Scientist: The target is a SpoIIAA-like protein from Pseudomonadota: MLAVTKIAPNRVDLTLSGKVDAEEMRKGLDDLISLSEGITGGVMLYRIPDFAMPSFAAIGVEMTRLPALFGLLSCYDRCAVLTDASWLQSAAEMKGSLFGGIDIKAFDLDQEKAAEAWLAEAPASAPA

The starting design is a 75-residue minibinder: SLEDLTDAEWRAYVQTLRRLRRLFHYKLQFYRAFYNHNRGEGEEAKAEEARRAIEFVERVLRATQRALRRALAAR

Here is the predicted structure of the unmutated complex.
Amino acid sequence: MLAVTKIAPNRVDLTLSGKVDAEEMRKGLDDLISLSEGITGGVMLYRIPDFAMPSFAAIGVEMTRLPALFGLLSCYDRCAVLTDASWLQSAAEMKGSLFGGIDIKAFDLDQEKAAEAWLAEAPASAPA
Amino acid sequence: SLEDLTDAEWRAYVQTLRRLRRLFHYKLQFYRAFYNHNRGEGEEAKAEEARRAIEFVERVLRATQRALRRALAAR
Repeated sequence: MLAVTKIAPNRVDLTLSGKVDAEEMRKGLDDLISLSEGITGGVMLYRIPDFAMPSFAAIGVEMTRLPALFGLLSCYDRCAVLTDASWLQSAAEMKGSLFGGIDIKAFDLDQEKAAEAWLAEAPASAPA
Repeated sequence: SLEDLTDAEWRAYVQTLRRLRRLFHYKLQFYRAFYNHNRGEGEEAKAEEARRAIEFVERVLRATQRALRRALAAR
């Protein structure tokens, strides 16, 4: 399951749980691209309670969206990743250090309040 | 073709290829981490899925690297 929800004008949340097929990947990524339009200085909460490899068809769908997804990195200043898997926490933070311009910080699934507080520190995420 | 690109278009294309190369290197590291984790947990089917994804991304990375070499040779 890949769910994408725009929570606020500058915030998009994702949940990735279990296996994702090609249709779910297409819808989720196209929603992410569409909902990210016009965002600058955005923040993201990304829940990954249960990672599974996507189907090979879904991997292919993701590859066709990579140029657009790369462009989205400039929309967001911070991404909080919630997962209990230590290998996944490390991999997520490495992505932030490799791509620059976005801070990625990992949290345990039960640390949502800490993640929310960290996202709220970003200047554009603060409501007027 | 590469010869039909303006200098600005060529720079954007090369930059895109370099970003994709970096993303594919990251995806290999990510899938290798998943492979190693599941291998250590005795989850052989999940490790095999990861191994096949690694092979796929390696092919895409090699294609990206070839495209980048061709683009650099054209200027």

How does it sit on the target?

Colleague: Every structure and outcome here is predicted, not measured. The binder's first helix lies along a largely hydrophobic surface, from target Leu66, Phe70 and Phe99 at one end to Phe51, Met53 and Trp87 at the other. Its second helix adds contacts around target Met53, Phe56 and Ile59. Two salt bridges join binder Lys27 to target Glu62 and binder Glu49 to target Lys19.

Scientist: What happens with glutamate 49 to aspartate and alanine 50 to leucine, in the second helix?

Colleague: The modelled interface deteriorates sharply. Binder Glu49 originally pairs with target Lys19 and rests on Met53, which binder Ala50 just grazes. The mutant cannot be placed reliably, so there are no new contacts to explain the loss.

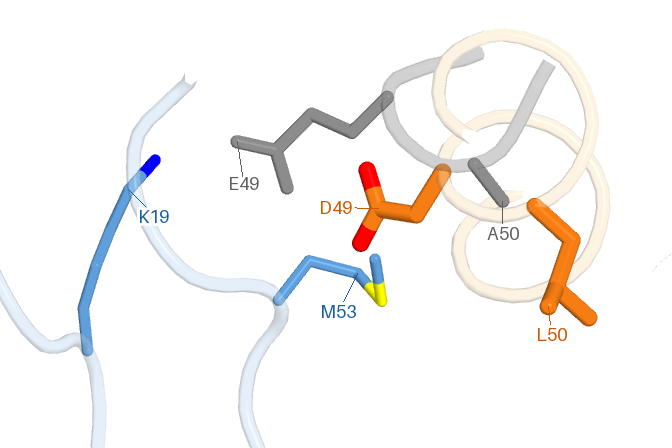
Glutamate 49 to aspartate and alanine 50 to leucine near target Lys19 and Met53, with old side chains gray, new ones orange and target residues blue. The close-ups each come from a single predicted structure, whose polar contacts are dashed; the text counts only contacts that most of the models share.

Scientist: And phenylalanine 30 to glutamine with valine 57 to isoleucine, one in each helix?

Colleague: Again the modelled interface deteriorates badly, leaving no dependable binding arrangement. Binder Phe30 sits among target Phe51, Trp87, Leu88 and Ala91, while binder Val57 only brushes target Met63. A polar amide probably suits that greasy cluster poorly, though the two mutations aren't separated.

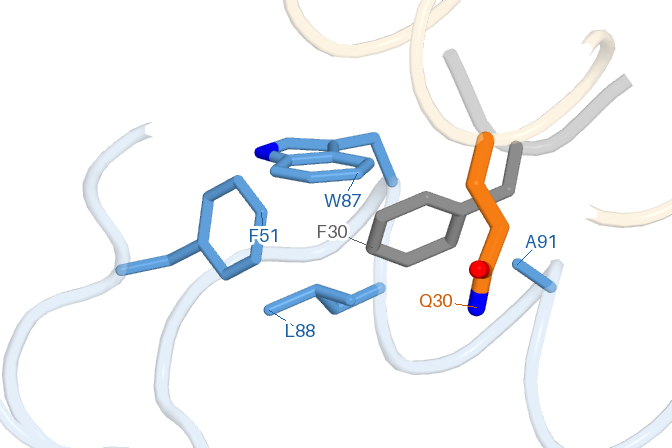
Phenylalanine 30 to glutamine, with target Phe51, Trp87, Leu88 and Ala91.

Scientist: What about glutamate 49 to isoleucine alone?

Colleague: The modelled interface deteriorates. Isoleucine still lies against target Met53, but it has no charge to pair with target Lys19. Losing that salt bridge seems to outweigh a new contact between binder Tyr26 and target Met94.

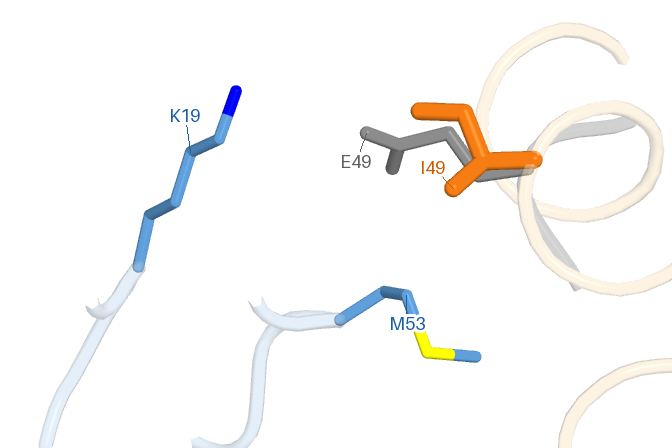
Glutamate 49 to isoleucine beside target Lys19 and Met53.

Scientist: How do leucine 20 to valine and phenylalanine 34 to histidine fare, in the first helix?

Colleague: They bring a large deterioration in the modelled interface. Binder position 20 shifts from target Leu66 to Phe70. At position 34, histidine keeps target Phe51 and Trp87 but loses Met53. Its smaller, more polar ring may cover that patch less well.

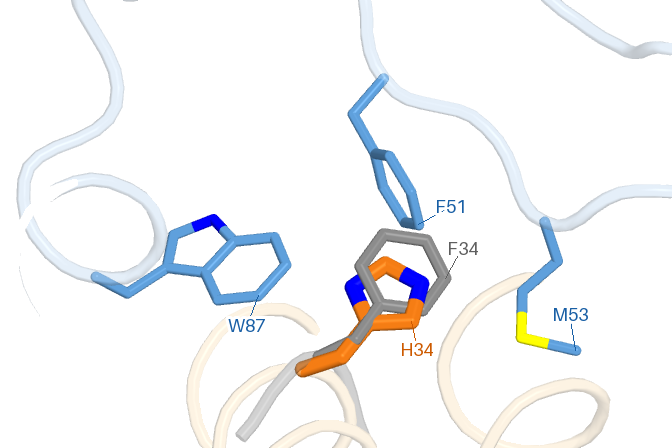
Phenylalanine 34 to histidine among target Phe51, Met53 and Trp87.

Scientist: And glutamate 49 to aspartate by itself?

Colleague: Here the modelled interface deteriorates. Aspartate keeps the charge and the contact with target Met53, but the bridge to target Lys19 disappears, presumably because the side chain is one carbon shorter. The drop is smaller than when binder Leu50 accompanies it, suggesting that the leucine adds harm.

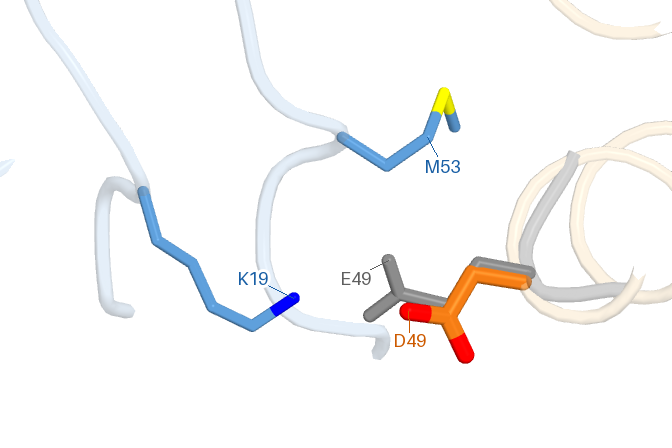
Glutamate 49 to aspartate, with target Lys19 and Met53.

Scientist: What of alanine 53 to isoleucine with phenylalanine 56 to asparagine, in the second helix?

Colleague: This mutant's modelled interface deteriorates too. Binder Ile53 settles against target Met53 and Ile59, which alanine hardly reaches, but binder position 56 trades target Ile59 for target Phe56. The added packing may not repay replacing a large hydrophobic ring with an amide.

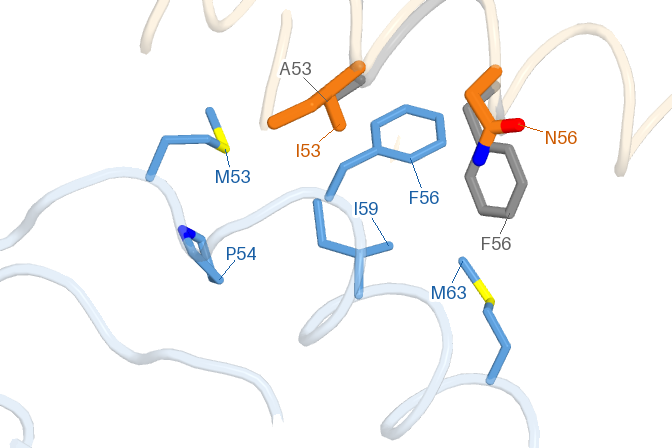
Alanine 53 to isoleucine and phenylalanine 56 to asparagine near target Met53, Phe56 and Ile59.

Scientist: How about leucine 20 to valine with phenylalanine 30 to isoleucine?

Colleague: The modelled interface improves, and this mutant replaces the start as the current lead. Binder Val20 again moves from target Leu66 to Phe70. Binder Ile30 gives up target Trp87 but retains Phe51, Leu88 and Ala91, and binder Tyr26 now hydrogen-bonds to the backbone of target Ala92. Some packing by binder Arg22, Phe24 and Lys27 is lost. Compact hydrophobic side chains may let the helix seat better, but neither mutation can take sole credit.

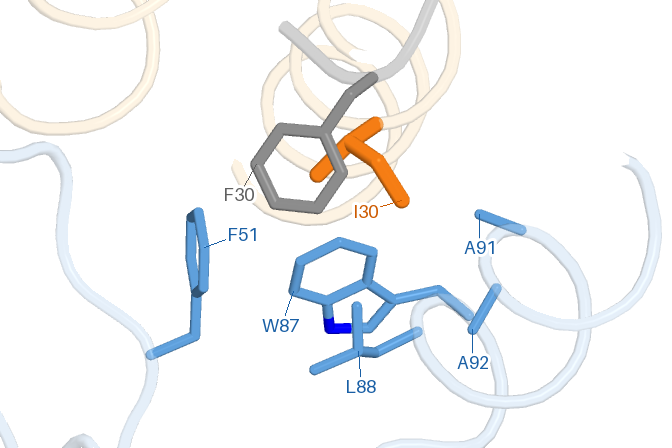
Phenylalanine 30 to isoleucine, with target Phe51, Trp87, Leu88, Ala91 and Ala92.

Scientist: On that lead, what do tyrosine 26 to histidine and lysine 27 to tyrosine do?

Colleague: They make the modelled interface deteriorate. Binder His26 bonds to the target backbone at Ala91 as well as Ala92, but loses tyrosine's packing with target Lys95 and Phe99. Binder Tyr27 offers target Glu62 a hydrogen bond in place of a salt bridge. The extra hydrogen bonds apparently don't make up for the lost packing and charge pairing.

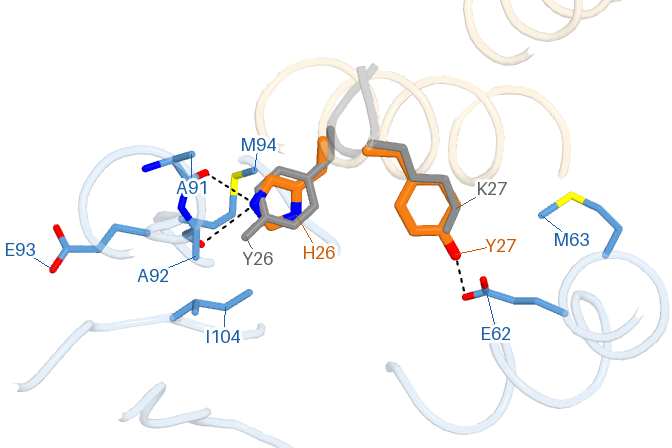
Tyrosine 26 to histidine and lysine 27 to tyrosine near target Glu62, Ala91, Ala92 and Met94.

Scientist: And arginine 19 to asparagine, earlier in the first helix?

Colleague: The modelled interface is essentially unchanged, so the current lead stays. Either side chain lies against target Phe70, and binder Val60 picks up target Met63. Arginine's length and charge seem dispensable here.

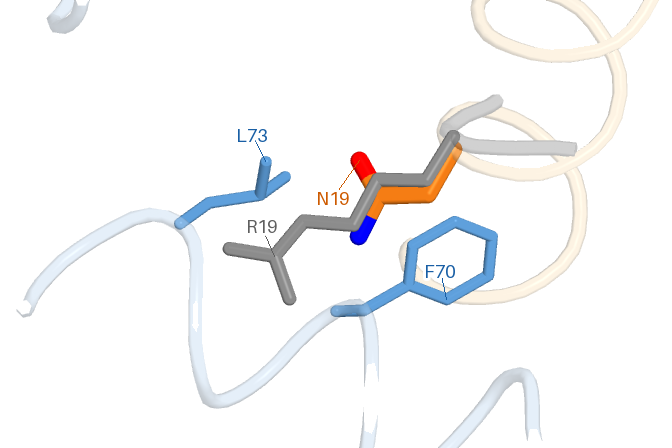
Arginine 19 to asparagine beside target Phe70 and Leu73.

Scientist: What about alanine 50 to glutamate with arginine 52 to glutamate?

Colleague: The modelled interface deteriorates severely. In the current lead, binder Ala50 touches target Met53 and binder Arg52 touches target Phe56. Two more acids beside this hydrophobic patch and binder Glu49 could be costly, but the mutant's placement is too uncertain to tell.

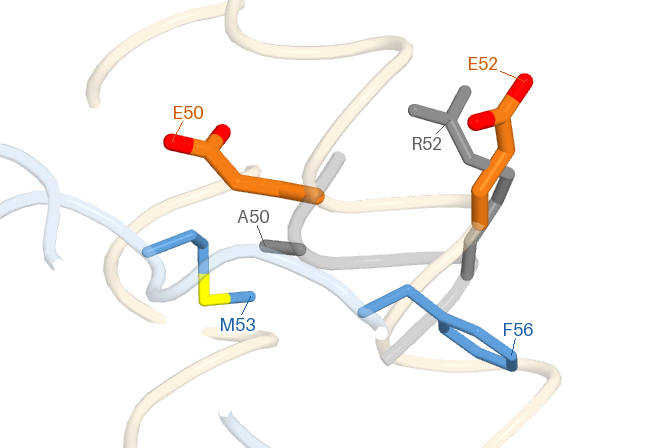
Alanine 50 to glutamate and arginine 52 to glutamate, with target Met53 and Phe56.

Scientist: How does glutamine 29 to arginine fare, in the first helix?

Colleague: It improves the modelled interface and joins the current lead. Where glutamine leans on target Met94, arginine lies against target Ala91 and hydrogen-bonds to the backbone of Ala91 and Glu93. Its long side chain carries several hydrogen-bond donors, which likely suit the backbone carbonyls there. Binder Arg22, Tyr26 and Ile30 also gain packing.

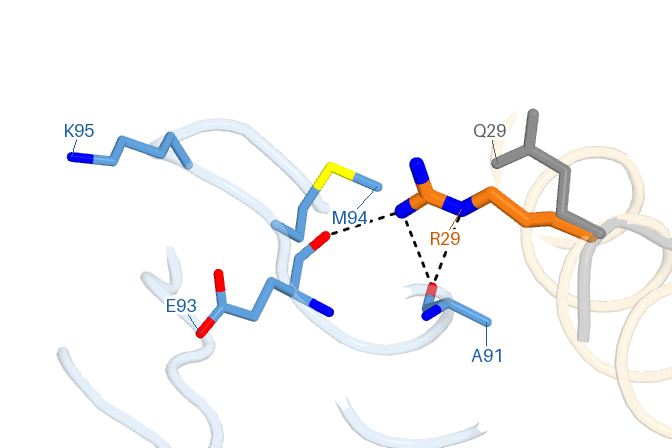
Glutamine 29 to arginine near target Ala91, Glu93, Met94 and Lys95.

Scientist: And arginine 19 to tyrosine?

Colleague: The modelled interface deteriorates. Tyrosine keeps target Phe70 and adds Leu73, while binder Arg22 loses target Phe99. An aromatic ring looks reasonable on this surface, and the contacts don't clearly explain the result.

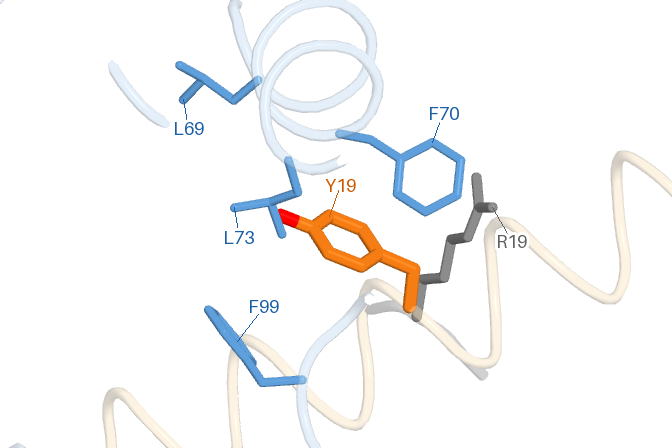
Arginine 19 to tyrosine, with target Leu69, Phe70, Leu73 and Phe99.

Scientist: What comes of arginine 22 to histidine with glutamate 49 to tryptophan?

Colleague: With that pair, the modelled interface deteriorates. Binder position 22 stays against target Phe99. Binder Trp49 spreads over target Met53, Ser55 and Phe56 and bonds to the backbone of Pro54, but forfeits the bridge to target Lys19. That loss is a plausible cause, as with isoleucine and aspartate, although the histidine may contribute.

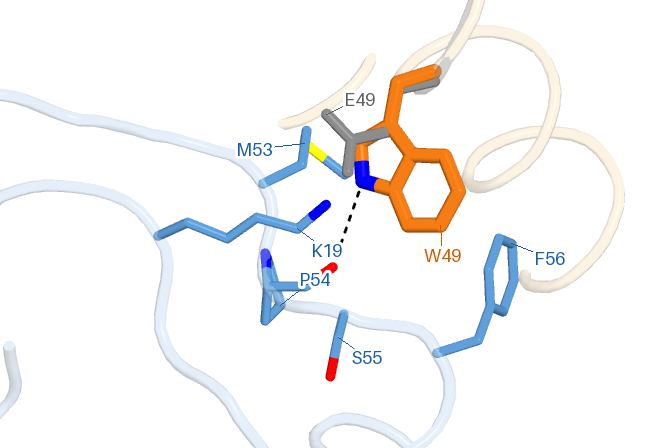
Glutamate 49 to tryptophan near target Lys19, Met53, Pro54, Ser55 and Phe56.

Scientist: And leucine 23 to proline?

Colleague: The modelled interface deteriorates. Leucine spans target Phe70 and Phe99, whereas proline reaches only Phe70. Proline also lacks the backbone hydrogen that helical bonding needs, so it may strain the first helix.

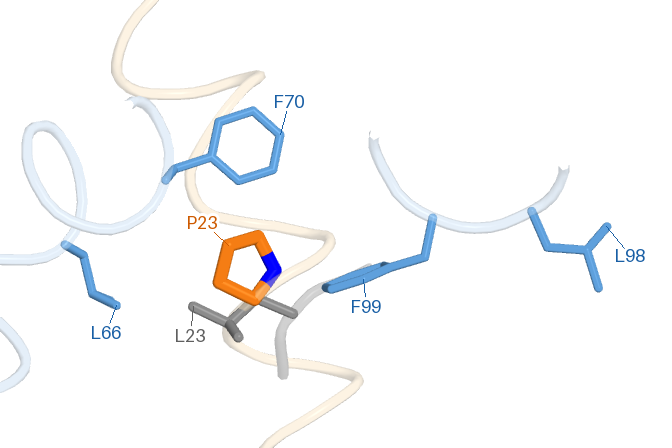
Leucine 23 to proline among target Leu66, Phe70, Leu98 and Phe99.

Scientist: How about phenylalanine 24 to tyrosine with tyrosine 31 to leucine, in the same helix?

Colleague: Relative to the current lead, the modelled interface deteriorates. Binder Phe24 rests on target Met63 and Leu66, which tyrosine only skims, perhaps because its hydroxyl is unwelcome there. Binder Leu31 keeps the contact with target Met53, though its smaller size could also matter.

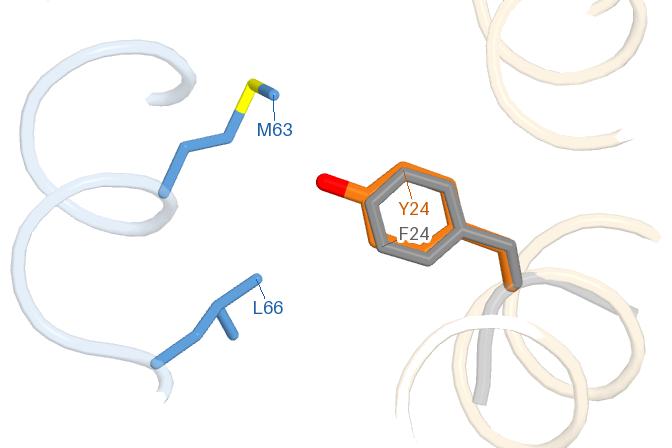
Phenylalanine 24 to tyrosine beside target Met63 and Leu66.

Scientist: What about arginine 19 to asparagine with phenylalanine 24 to isoleucine?

Colleague: The modelled interface improves, and both mutations enter the current lead. Binder Asn19 keeps target Phe70, while binder Ile24 holds target Leu66 and releases Met63. Binder Val20 moves from target Phe70 to Leu66 and Pro67, and binder Thr16 also meets that proline. Since Asn19 alone is neutral on an earlier lead, isoleucine is the likelier contributor, perhaps by letting this end of the helix settle.

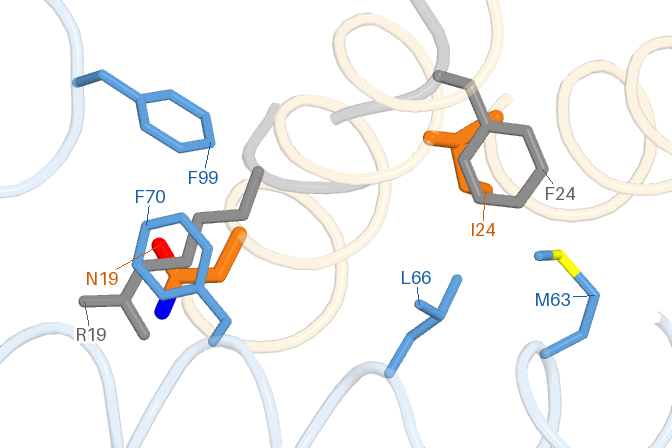
Phenylalanine 24 to isoleucine and arginine 19 to asparagine, with target Met63, Leu66, Phe70 and Phe99.

Scientist: And isoleucine 24 to tyrosine with phenylalanine 34 to methionine?

Colleague: The modelled interface deteriorates steeply. Tyrosine scarcely reaches target Met63 and Leu66, and the contacts just gained by binder Thr16 and Val20 vanish. Binder Met34 keeps target Phe51 and Trp87 but, like histidine, loses Met53. Packing probably suffers at both ends of the interface.

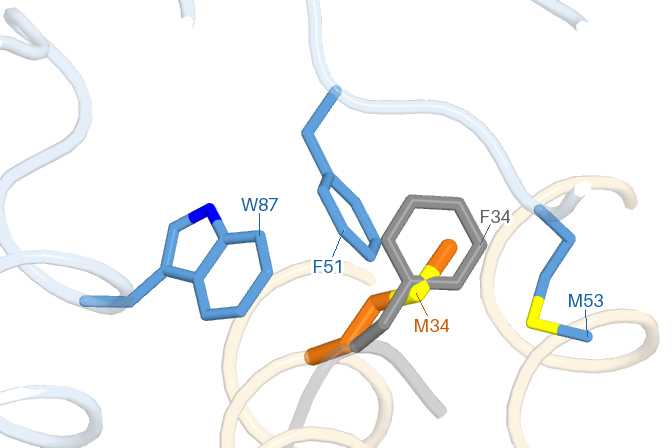
Phenylalanine 34 to methionine among target Phe51, Met53 and Trp87.

Scientist: Which design comes out best overall?

Colleague: The one carrying Asn19, Val20, Ile24, Arg29 and Ile30. Its modelled interface improves greatly on the start and is predicted with confidence. Its sequence is: SLEDLTDAEWRAYVQTLRNVRRLIHYKLRIYRAFYNHNRGEGEEAKAEEARRAIEFVERVLRATQRALRRALAAR

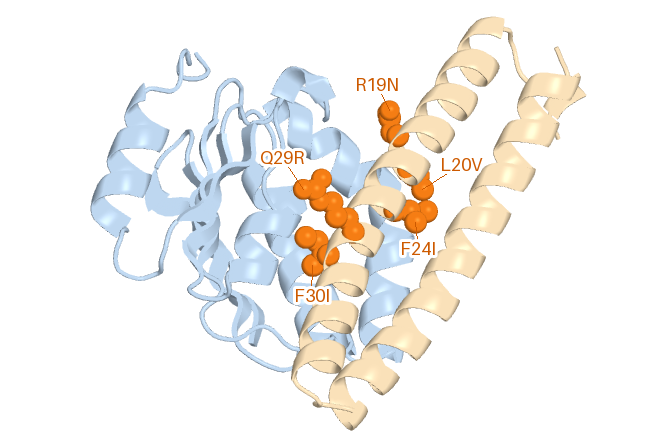
The final complex, with the target pale blue, the binder pale orange and side chains that differ from the start as orange spheres.

Scientist: So what does this target want from a binder?

Colleague: The predictions favor a first helix with aliphatic side chains, Val20, Leu23, Ile24 and Ile30, facing the target's hydrophobic patches around Leu66 and Phe51. They favor keeping aromatic rings at binder Tyr26, Phe34 and probably Phe56, though that evidence comes from paired mutations. Around this core they prefer long charged side chains: binder Arg29 for the target backbone at Ala91 and Glu93, binder Glu49 for target Lys19, and probably binder Lys27 for target Glu62.

Binder position 19 accepts arginine or asparagine better than tyrosine. The predictions disfavor shortening or neutralizing Glu49 and placing proline at 23. Judging from paired mutations, they also disfavor glutamine at 30, tyrosine at 24, histidine or methionine at 34, leucine at 50, and added acids at 50 and 52.